The starting design was a helical minibinder of 92 residues, modelled against YjaB, a putative N-acetyltransferase from Pseudomonadota.

Target sequence: MIREYKTEDTDALIAIWDNAEPLAHPFLSDDVRNQVRRDTANIYLPNAETWVLENEGAPVGFIAMIGTEIGGLFLAPSEQGKGMGRKMVDHIVAIKGPLTVEVFKDNKIGLPFYERYGFVIIGEGVFDASGDETFKMAMPAS

Starting binder sequence: SINGMTPEELGREFSERKRELLRMIDESEYLSEEEKRELREEVNEVIRELYEWVEELKRMPGANRPQTADGLRLYIRFINLIYRVQRLARKR

The two are predicted to dock like this:
């Protein structure tokens, strides 16, 4: 079940983030990772439009939206590889239409996921906290 | 943290952060004069946009956290600018 974020979810979502983020972004330093963790808890989750994936009443993933941009998409590692990421993106597309996302070039999990979903690279960027390079990706307009 | 702050409190926070960022740039032993000029210009521009956003919030009944995508995106640009200045102006 996919539902809207509630403040009570924060600790559970940060736990998901803690387990999933290092798998996608092993190249980030601990200092940068800790900065992003604080920002996720204190800035992104409370202020973004965040949707929570539940399994048997427990949060197992989330997608945080900034307008039509995916700000973050995270799944508990035990739920990866089961089509749950696609289900979350499909849910948002049904509400908002075509989406964009910025993905680290070295993200060996996220970049292939977005490419298989149908996102195409439209540009490049840099993650300011670390200097790591990113791709800006978009779904084609329908 | 911007949660629970009034537009007036946000404006003061942005002014304090502006002063801190400009001091960090000015005092850096690691930035060239050209790099200092470029970073100062970017700080001034982002802060100007944040002040405009504060004025927009004052016109909203029951102004809260940035709930609009544009407001949140602007605030994230600000946070990222802080991180970039900290990375570039301090030790390499």

The binder lay against the target along its third helix. At one end, its A69, L72, R73, Y75 and I76 met a largely nonpolar patch formed by target I43, Y44, N47, A48 and I66, with the acidic E69 alongside. Further along, binder N80, R84 and R87 addressed the target loop from D128 to S130, while Y83 reached target Q35, D39 and A129. All structures and binding outcomes described here were predicted from models of the complex, and none was measured. Each trial altered the incumbent, the best design up to that point, and was compared with it.

The first trial made the binder changes E52->A, Q67->I and G71->K, at positions without steady target contact. Predicted affinity rose, and the variant became the incumbent. Only I67 gained a contact, resting against target N47. A branched nonpolar side chain may have extended the interface there, although alanine and lysine also favor the helices in which they were placed.

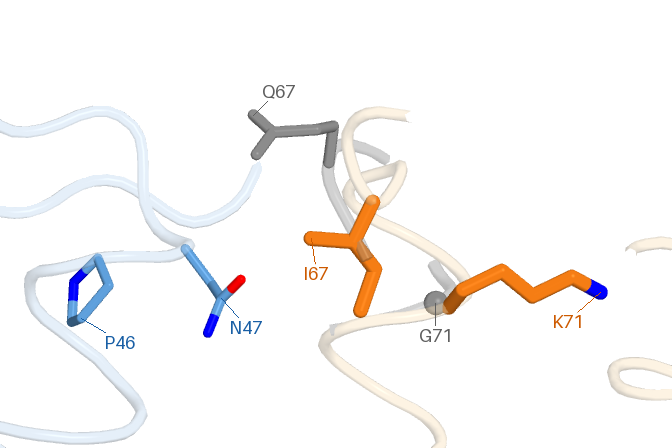
Q67->I and G71->K beside target P46 and N47, with old side chains in gray, new ones in orange and target residues in blue. In every panel, a dashed line is a polar contact in that particular model; the text goes by what most predictions agree on, which may be fewer bonds.

The second trial combined I2->L, N44->H and F78->H. Binder I2 grazed target N47, and the other two made no lasting contact. Predicted affinity was essentially unchanged, so the incumbent stayed. Leucine brushed N47 as isoleucine had, and neither histidine engaged the target.

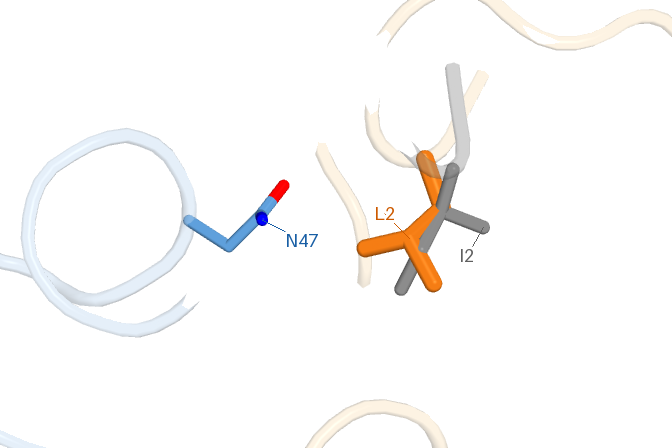
I2->L near target N47.

In the third trial, L72->F, N80->Q and R87->Y replaced a leucine lying against target N47, A48 and I66, an asparagine against D128, and an arginine hydrogen-bonded to the D128 backbone. The variant was a poorer predicted binder and was set aside. F72 added target Y44, Y87 bonded to the S130 backbone instead, and binder Y83 gained F127. However, Q80 only skimmed D128, and binder I67 and A69 lost their contacts. The weakened hold around D128 may have outweighed the additions.

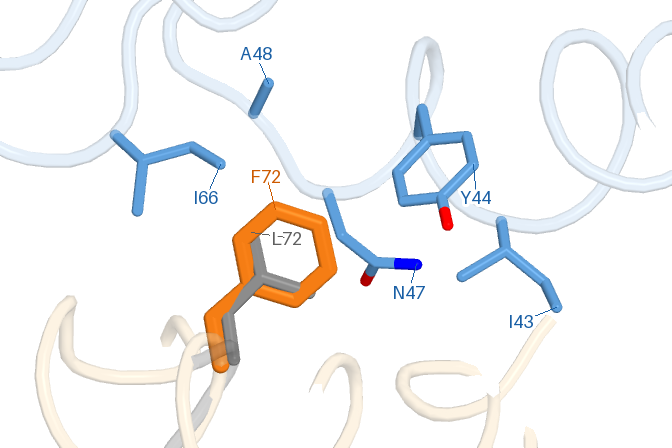
L72->F among target I43, Y44, N47, A48 and I66.

The fourth trial introduced L72->K, I76->M and Y83->F. Binder L72 occupied the nonpolar patch, I76 leaned on target Y44, and Y83 hydrogen-bonded to target D39. Predicted affinity fell sharply, and the variant was dropped. It had no reliable placement on the target. A charge in the patch and the missing tyrosine hydroxyl were both plausible causes.

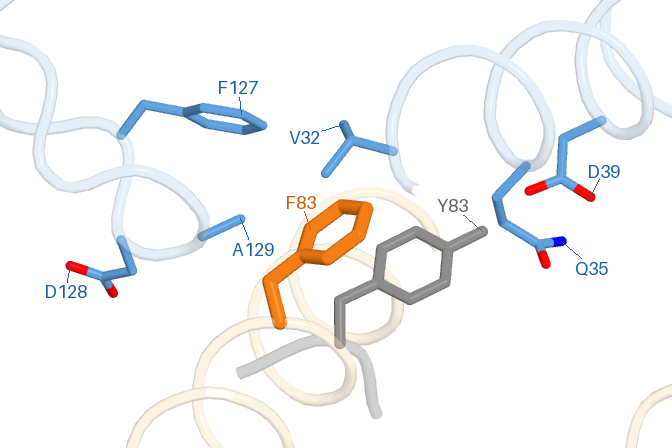
Y83->F with target V32, Q35, D39 and F127 to A129.

T6->S, R17->A and Y51->D made up the fifth trial, and none of the original residues steadily touched the target. Predicted affinity was higher, and all three changes were carried forward. The replacements also stayed clear of the interface, so contacts did not explain the gain.

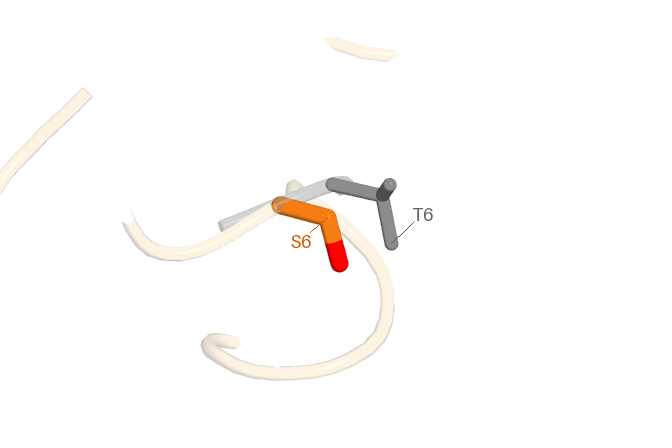
T6->S, with no target residue close enough to be drawn.

The sixth trial tested Y75->K, R84->Y and R87->L. Binder Y75 lay on target I43, R84 formed a salt bridge with D128, and R87 bonded to the backbone of that aspartate. This was a much poorer predicted binder and was discarded. Its position on the target was uncertain, perhaps because both positive charges facing the acidic loop had gone while a new one stood beside nonpolar I43.

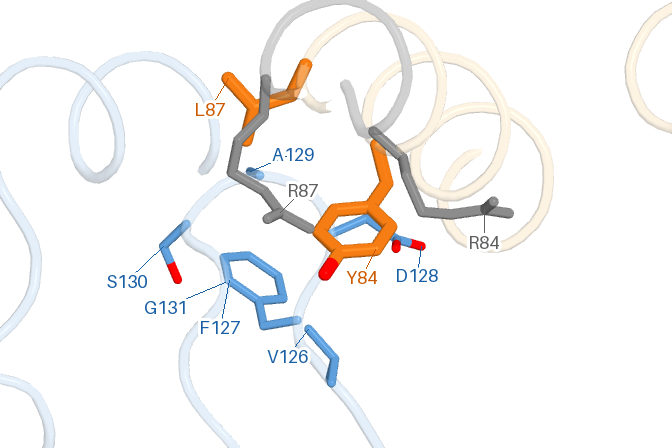
R87->L and R84->Y, laid onto the earlier design's pose, by target V126 to G131.

The seventh trial brought I2->F, N80->V and R84->S. Binder I2 lightly touched target N47, while N80 and R84 both met D128. Predicted affinity dropped steeply, leaving the incumbent in place. No dependable pose emerged. Valine cannot hydrogen-bond through its side chain and serine is short and uncharged, so D128 may have been left poorly partnered.

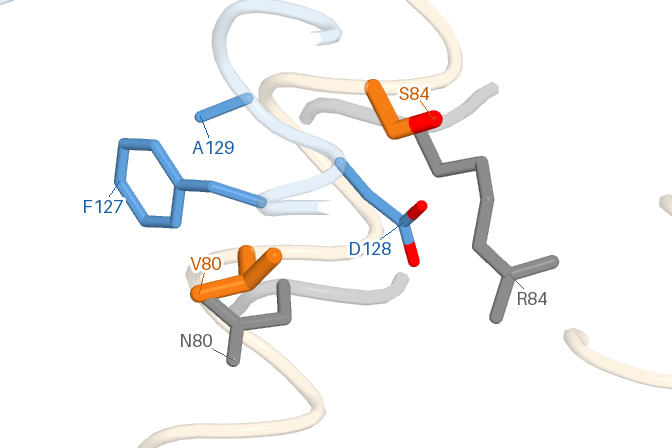
N80->V and R84->S facing target F127, D128 and A129.

For the eighth trial, I67->V, L72->Y and I79->M altered binder residues that rested on target N47, the nonpolar patch and I43, respectively. Predicted affinity was far lower, and the changes were rejected. The model could not settle the binder on the target. Tyrosine may have forced a hydroxyl into a poorly solvated space, although reshaping its neighbors could also have spoiled the fit.

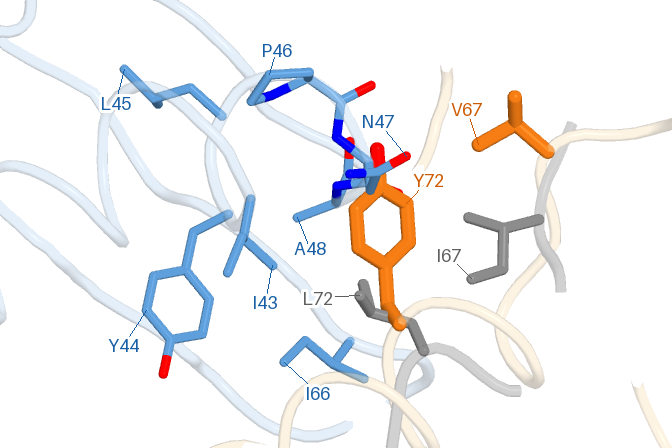
L72->Y and I67->V, laid onto the earlier design's pose, with target I43 to A48 and I66.

The ninth trial joined N44->D and D51->Y, both away from the target, with L72->F in the nonpolar patch. Predicted affinity held about level, and the incumbent remained. F72 kept the leucine's partners and added target I43 and Y44, while binder A69 lost target I66. The patch appeared to accommodate a nonpolar ring, though the broader contact brought no evident benefit.

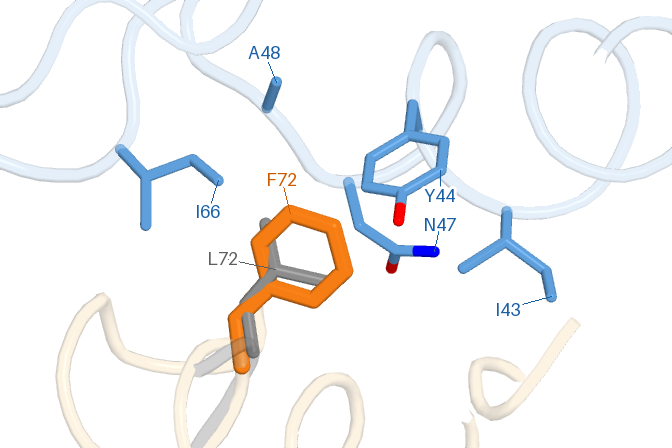
L72->F against target I43, Y44, N47, A48 and I66.

In the tenth trial the changes were A69->R, R73->A and R87->H. Binder A69 and R73 touched target I66, and the arginines hydrogen-bonded to the backbones of I66 and D128, respectively. The result, a far poorer predicted binder, was not kept. It lacked a credible docked arrangement. Alanine cannot make the former bond, histidine may not have reached far enough for the latter, and R69 may have crowded I66.

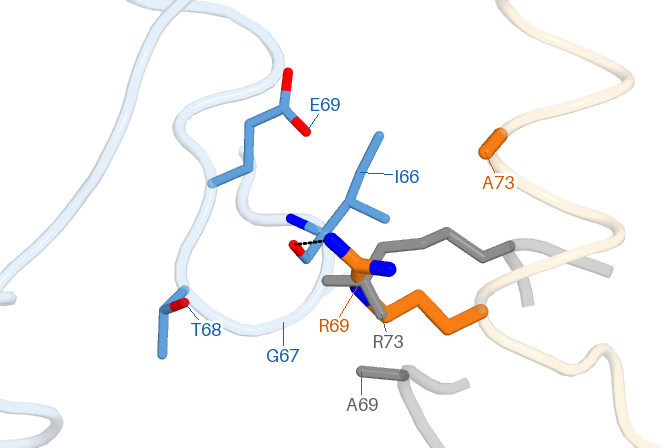
A69->R and R73->A alongside target I66, G67, T68 and E69.

The eleventh trial restored two starting residues through A52->E and I67->Q and added R73->I. Binder A52 had no steady partner, I67 touched target N47, and R73 bonded to the I66 backbone. Predicted affinity fell, so the incumbent stood. I73 still touched I66 but without the hydrogen bond, and Q67 and binder A69 lost their contacts. Binder P66 picked up N47 and R87 gained a salt bridge to D128, apparently too little to compensate.

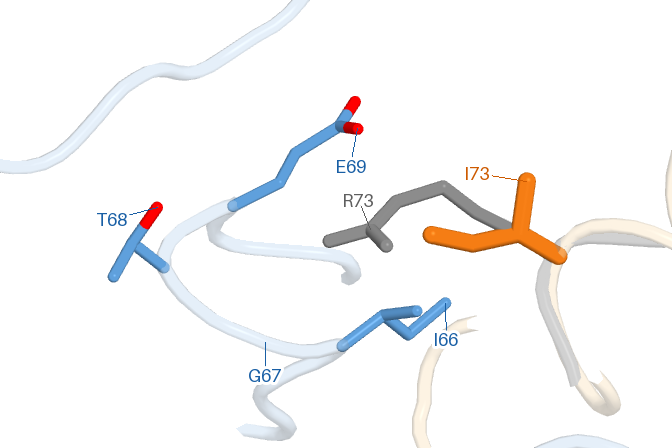
R73->I next to target I66 through E69.

The twelfth trial comprised I67->P, I76->D and R87->K, at binder positions contacting target N47, Y44 and the D128 loop, respectively. Predicted affinity was much lower, and nothing was retained. The complex could not be modelled with confidence. Aspartate was a likely liability, being a poor partner for the Y44 ring and close in charge and position to target E69, but the other changes could have contributed.

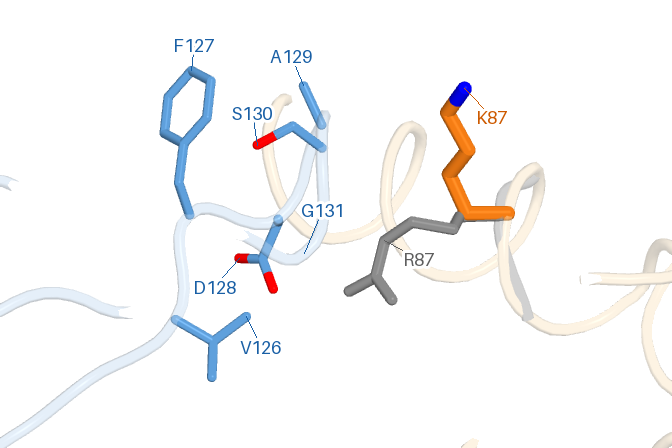
R87->K, laid onto the earlier design's pose, beside target V126 to G131.

The thirteenth trial combined S1->M and S6->N, at positions without steady contacts, with I67->Q, where isoleucine lay on target N47. Predicted affinity was lower, and the variant was passed over. M1 grazed target N42, binder N3 and R65 bonded to the backbones of target N42 and P46, and binder P66 met N47. Q67 again made no steady contact, which supported a role for the isoleucine without isolating it.

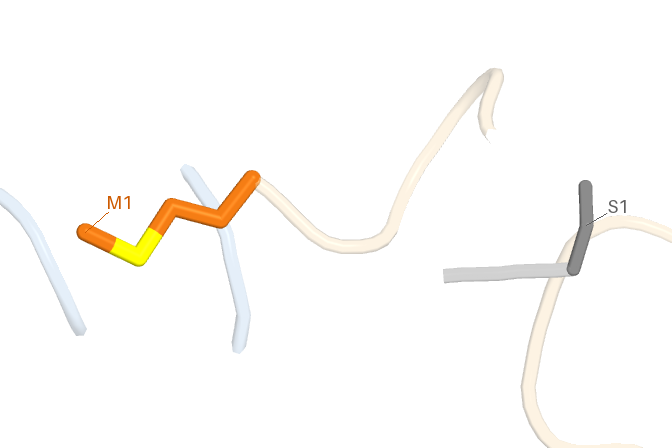
S1->M, with the old binder laid onto the new pose and no target residue near enough to be drawn.

A69->Y, L72->S and R73->H, in the fourteenth trial, replaced the binder residues gathered around target I66. Predicted affinity fell a long way, and the incumbent was kept. No convincing binding mode was found. Serine probably left the patch underfilled, while tyrosine added bulk where a methyl group had sufficed.

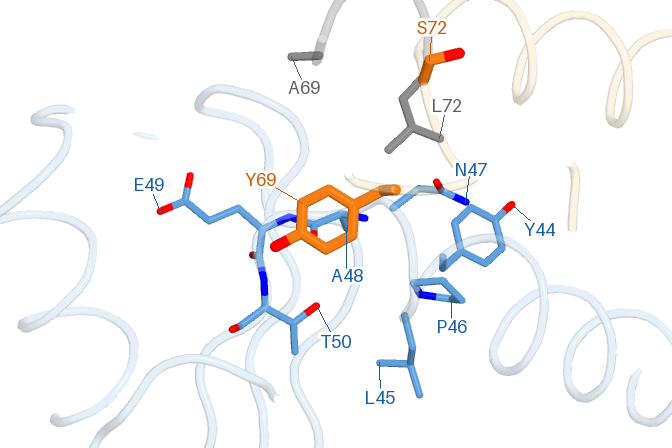
L72->S and A69->Y, laid onto the earlier design's pose, near target Y44 to T50.

The fifteenth trial made L72->F, Y75->L and I76->R, where the old residues covered the nonpolar patch, including target I43 and Y44. This poorer predicted binder was not adopted. F72 reached Y44, but L75 scarcely met I43, and R76 exchanged contact with Y44 for a salt bridge to target E69. Since F72 had been tolerated in the ninth trial, reduced nonpolar contact at positions 75 and 76 was the likelier cause.

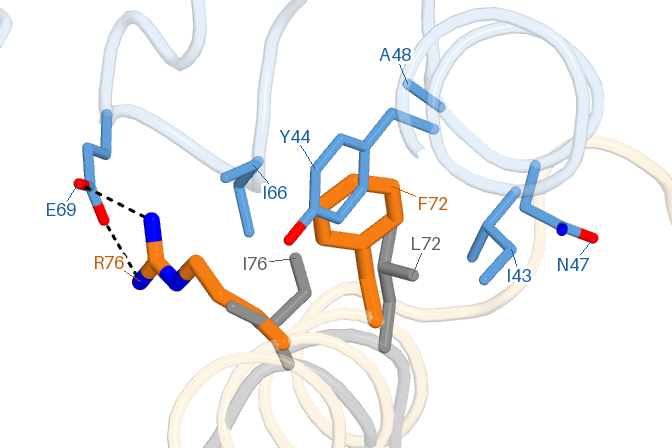
L72->F and I76->R with target I43, Y44, N47, A48, I66 and E69.

The sixteenth trial applied I2->G, R73->V and N80->R, replacing residues that brushed target N47, bonded to the I66 backbone and touched D128, respectively. Predicted affinity sank substantially, and the variant was abandoned. Its placement was unresolved. Valine could not supply the backbone bond, and arginine may have been too large for position 80 despite a charge complementary to D128.

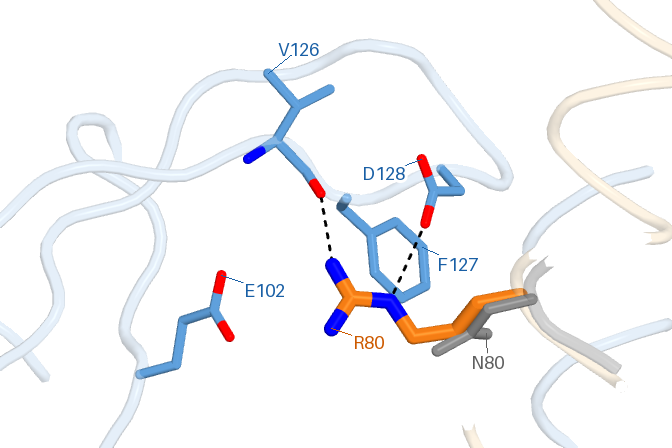
N80->R near target E102, V126, F127 and D128.

The seventeenth trial consisted of E42->N, I79->V and R84->K. Binder E42 had no steady contact, I79 lay on target I43, and R84 was salt-bridged to D128. The variant was a better predicted binder and became the incumbent. V79 kept I43, and K84 touched D128 without the salt bridge. Binder N80 loosened from D128, while R87 gained a hydrogen bond to the A129 backbone. Slightly smaller side chains may have let the helix settle against this loop, though no single change could be credited.

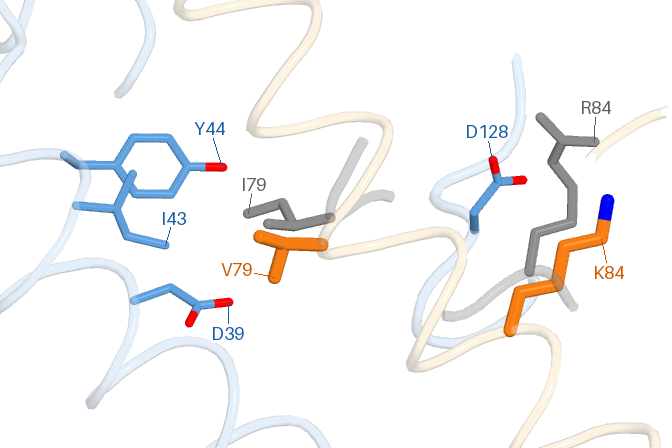
I79->V and R84->K with target D39, I43, Y44 and D128.

In the eighteenth trial, I67->V, L72->I and R73->I altered the contact with target N47, the leucine in the patch, and the arginine then engaging both the I66 backbone and target E69. Predicted affinity was markedly lower, so the incumbent stayed. The model gave no trustworthy pose. I73 had been compatible with one in the eleventh trial, suggesting that the shorter V67 or the different branching of I72 added to the damage.

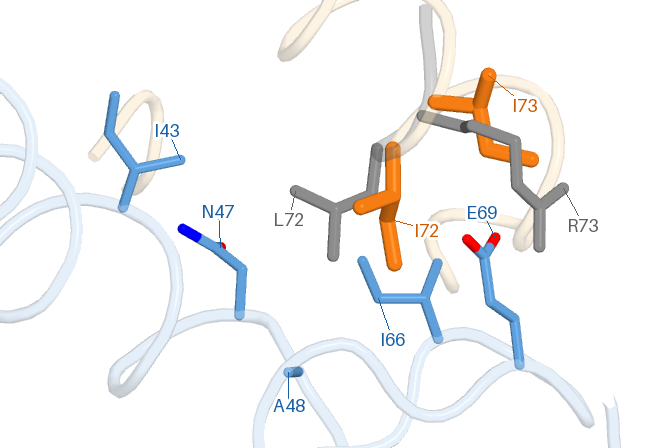
L72->I and R73->I, laid onto the earlier design's pose, with target I43, N47, A48, I66 and E69.

The nineteenth trial tested I76->S, N80->K and K84->S. Binder I76 rested on target Y44, N80 skimmed F127 to A129, and K84 touched D128. Predicted affinity fell heavily, and the changes were discarded. The binder found no well-defined position, plausibly because the small serines withdrew contact from both Y44 and D128.

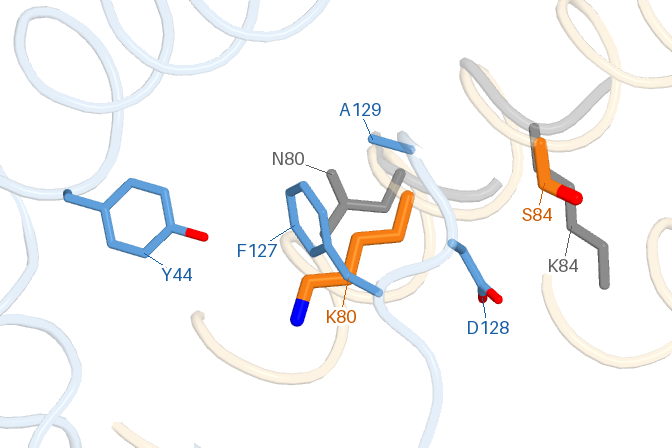
N80->K and K84->S, laid onto the earlier design's pose, by target Y44, F127, D128 and A129.

The best design overall came from the seventeenth trial and carried T6->S, R17->A, E42->N, Y51->D, E52->A, Q67->I, G71->K, I79->V and R84->K. Its predicted affinity was far higher than that of the starting design, and its interface was modelled with confidence.

Final binder sequence: SINGMSPEELGREFSEAKRELLRMIDESEYLSEEEKRELRENVNEVIRELDAWVEELKRMPGANRPITADKLRLYIRFVNLIYKVQRLARKR

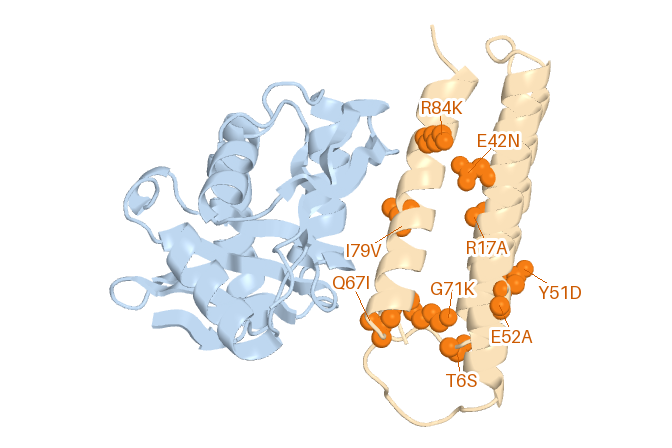
The whole final complex, with the target in pale blue, the binder in pale orange and side chains that differ from the start as orange spheres.

Because changes always came in groups, the preferences of individual positions remained inferences. On the target's nonpolar patch, the predictions favored a helix presenting leucine at binder position 72, with phenylalanine tolerated, a small alanine at 69 against target I66, and isoleucine at 76 against target Y44. Tyrosine at 75 and a compact valine at 79 covered target I43, and isoleucine at 67 reached N47. Around this patch they favored long polar side chains: arginine at 73 for the target's I66 backbone and E69, tyrosine at 83 for D39, and arginine at 87 for the backbone of D128 and A129. Beside target D128 they favored a modest asparagine at 80 and a basic residue at 84, although a salt bridge there was not essential. The combinations to avoid, on these predictions, were those placing charged or small polar residues at 72 or 76, adding bulk at 69 or 80, or removing the hydrogen-bonding reach of 73, 83 and 87.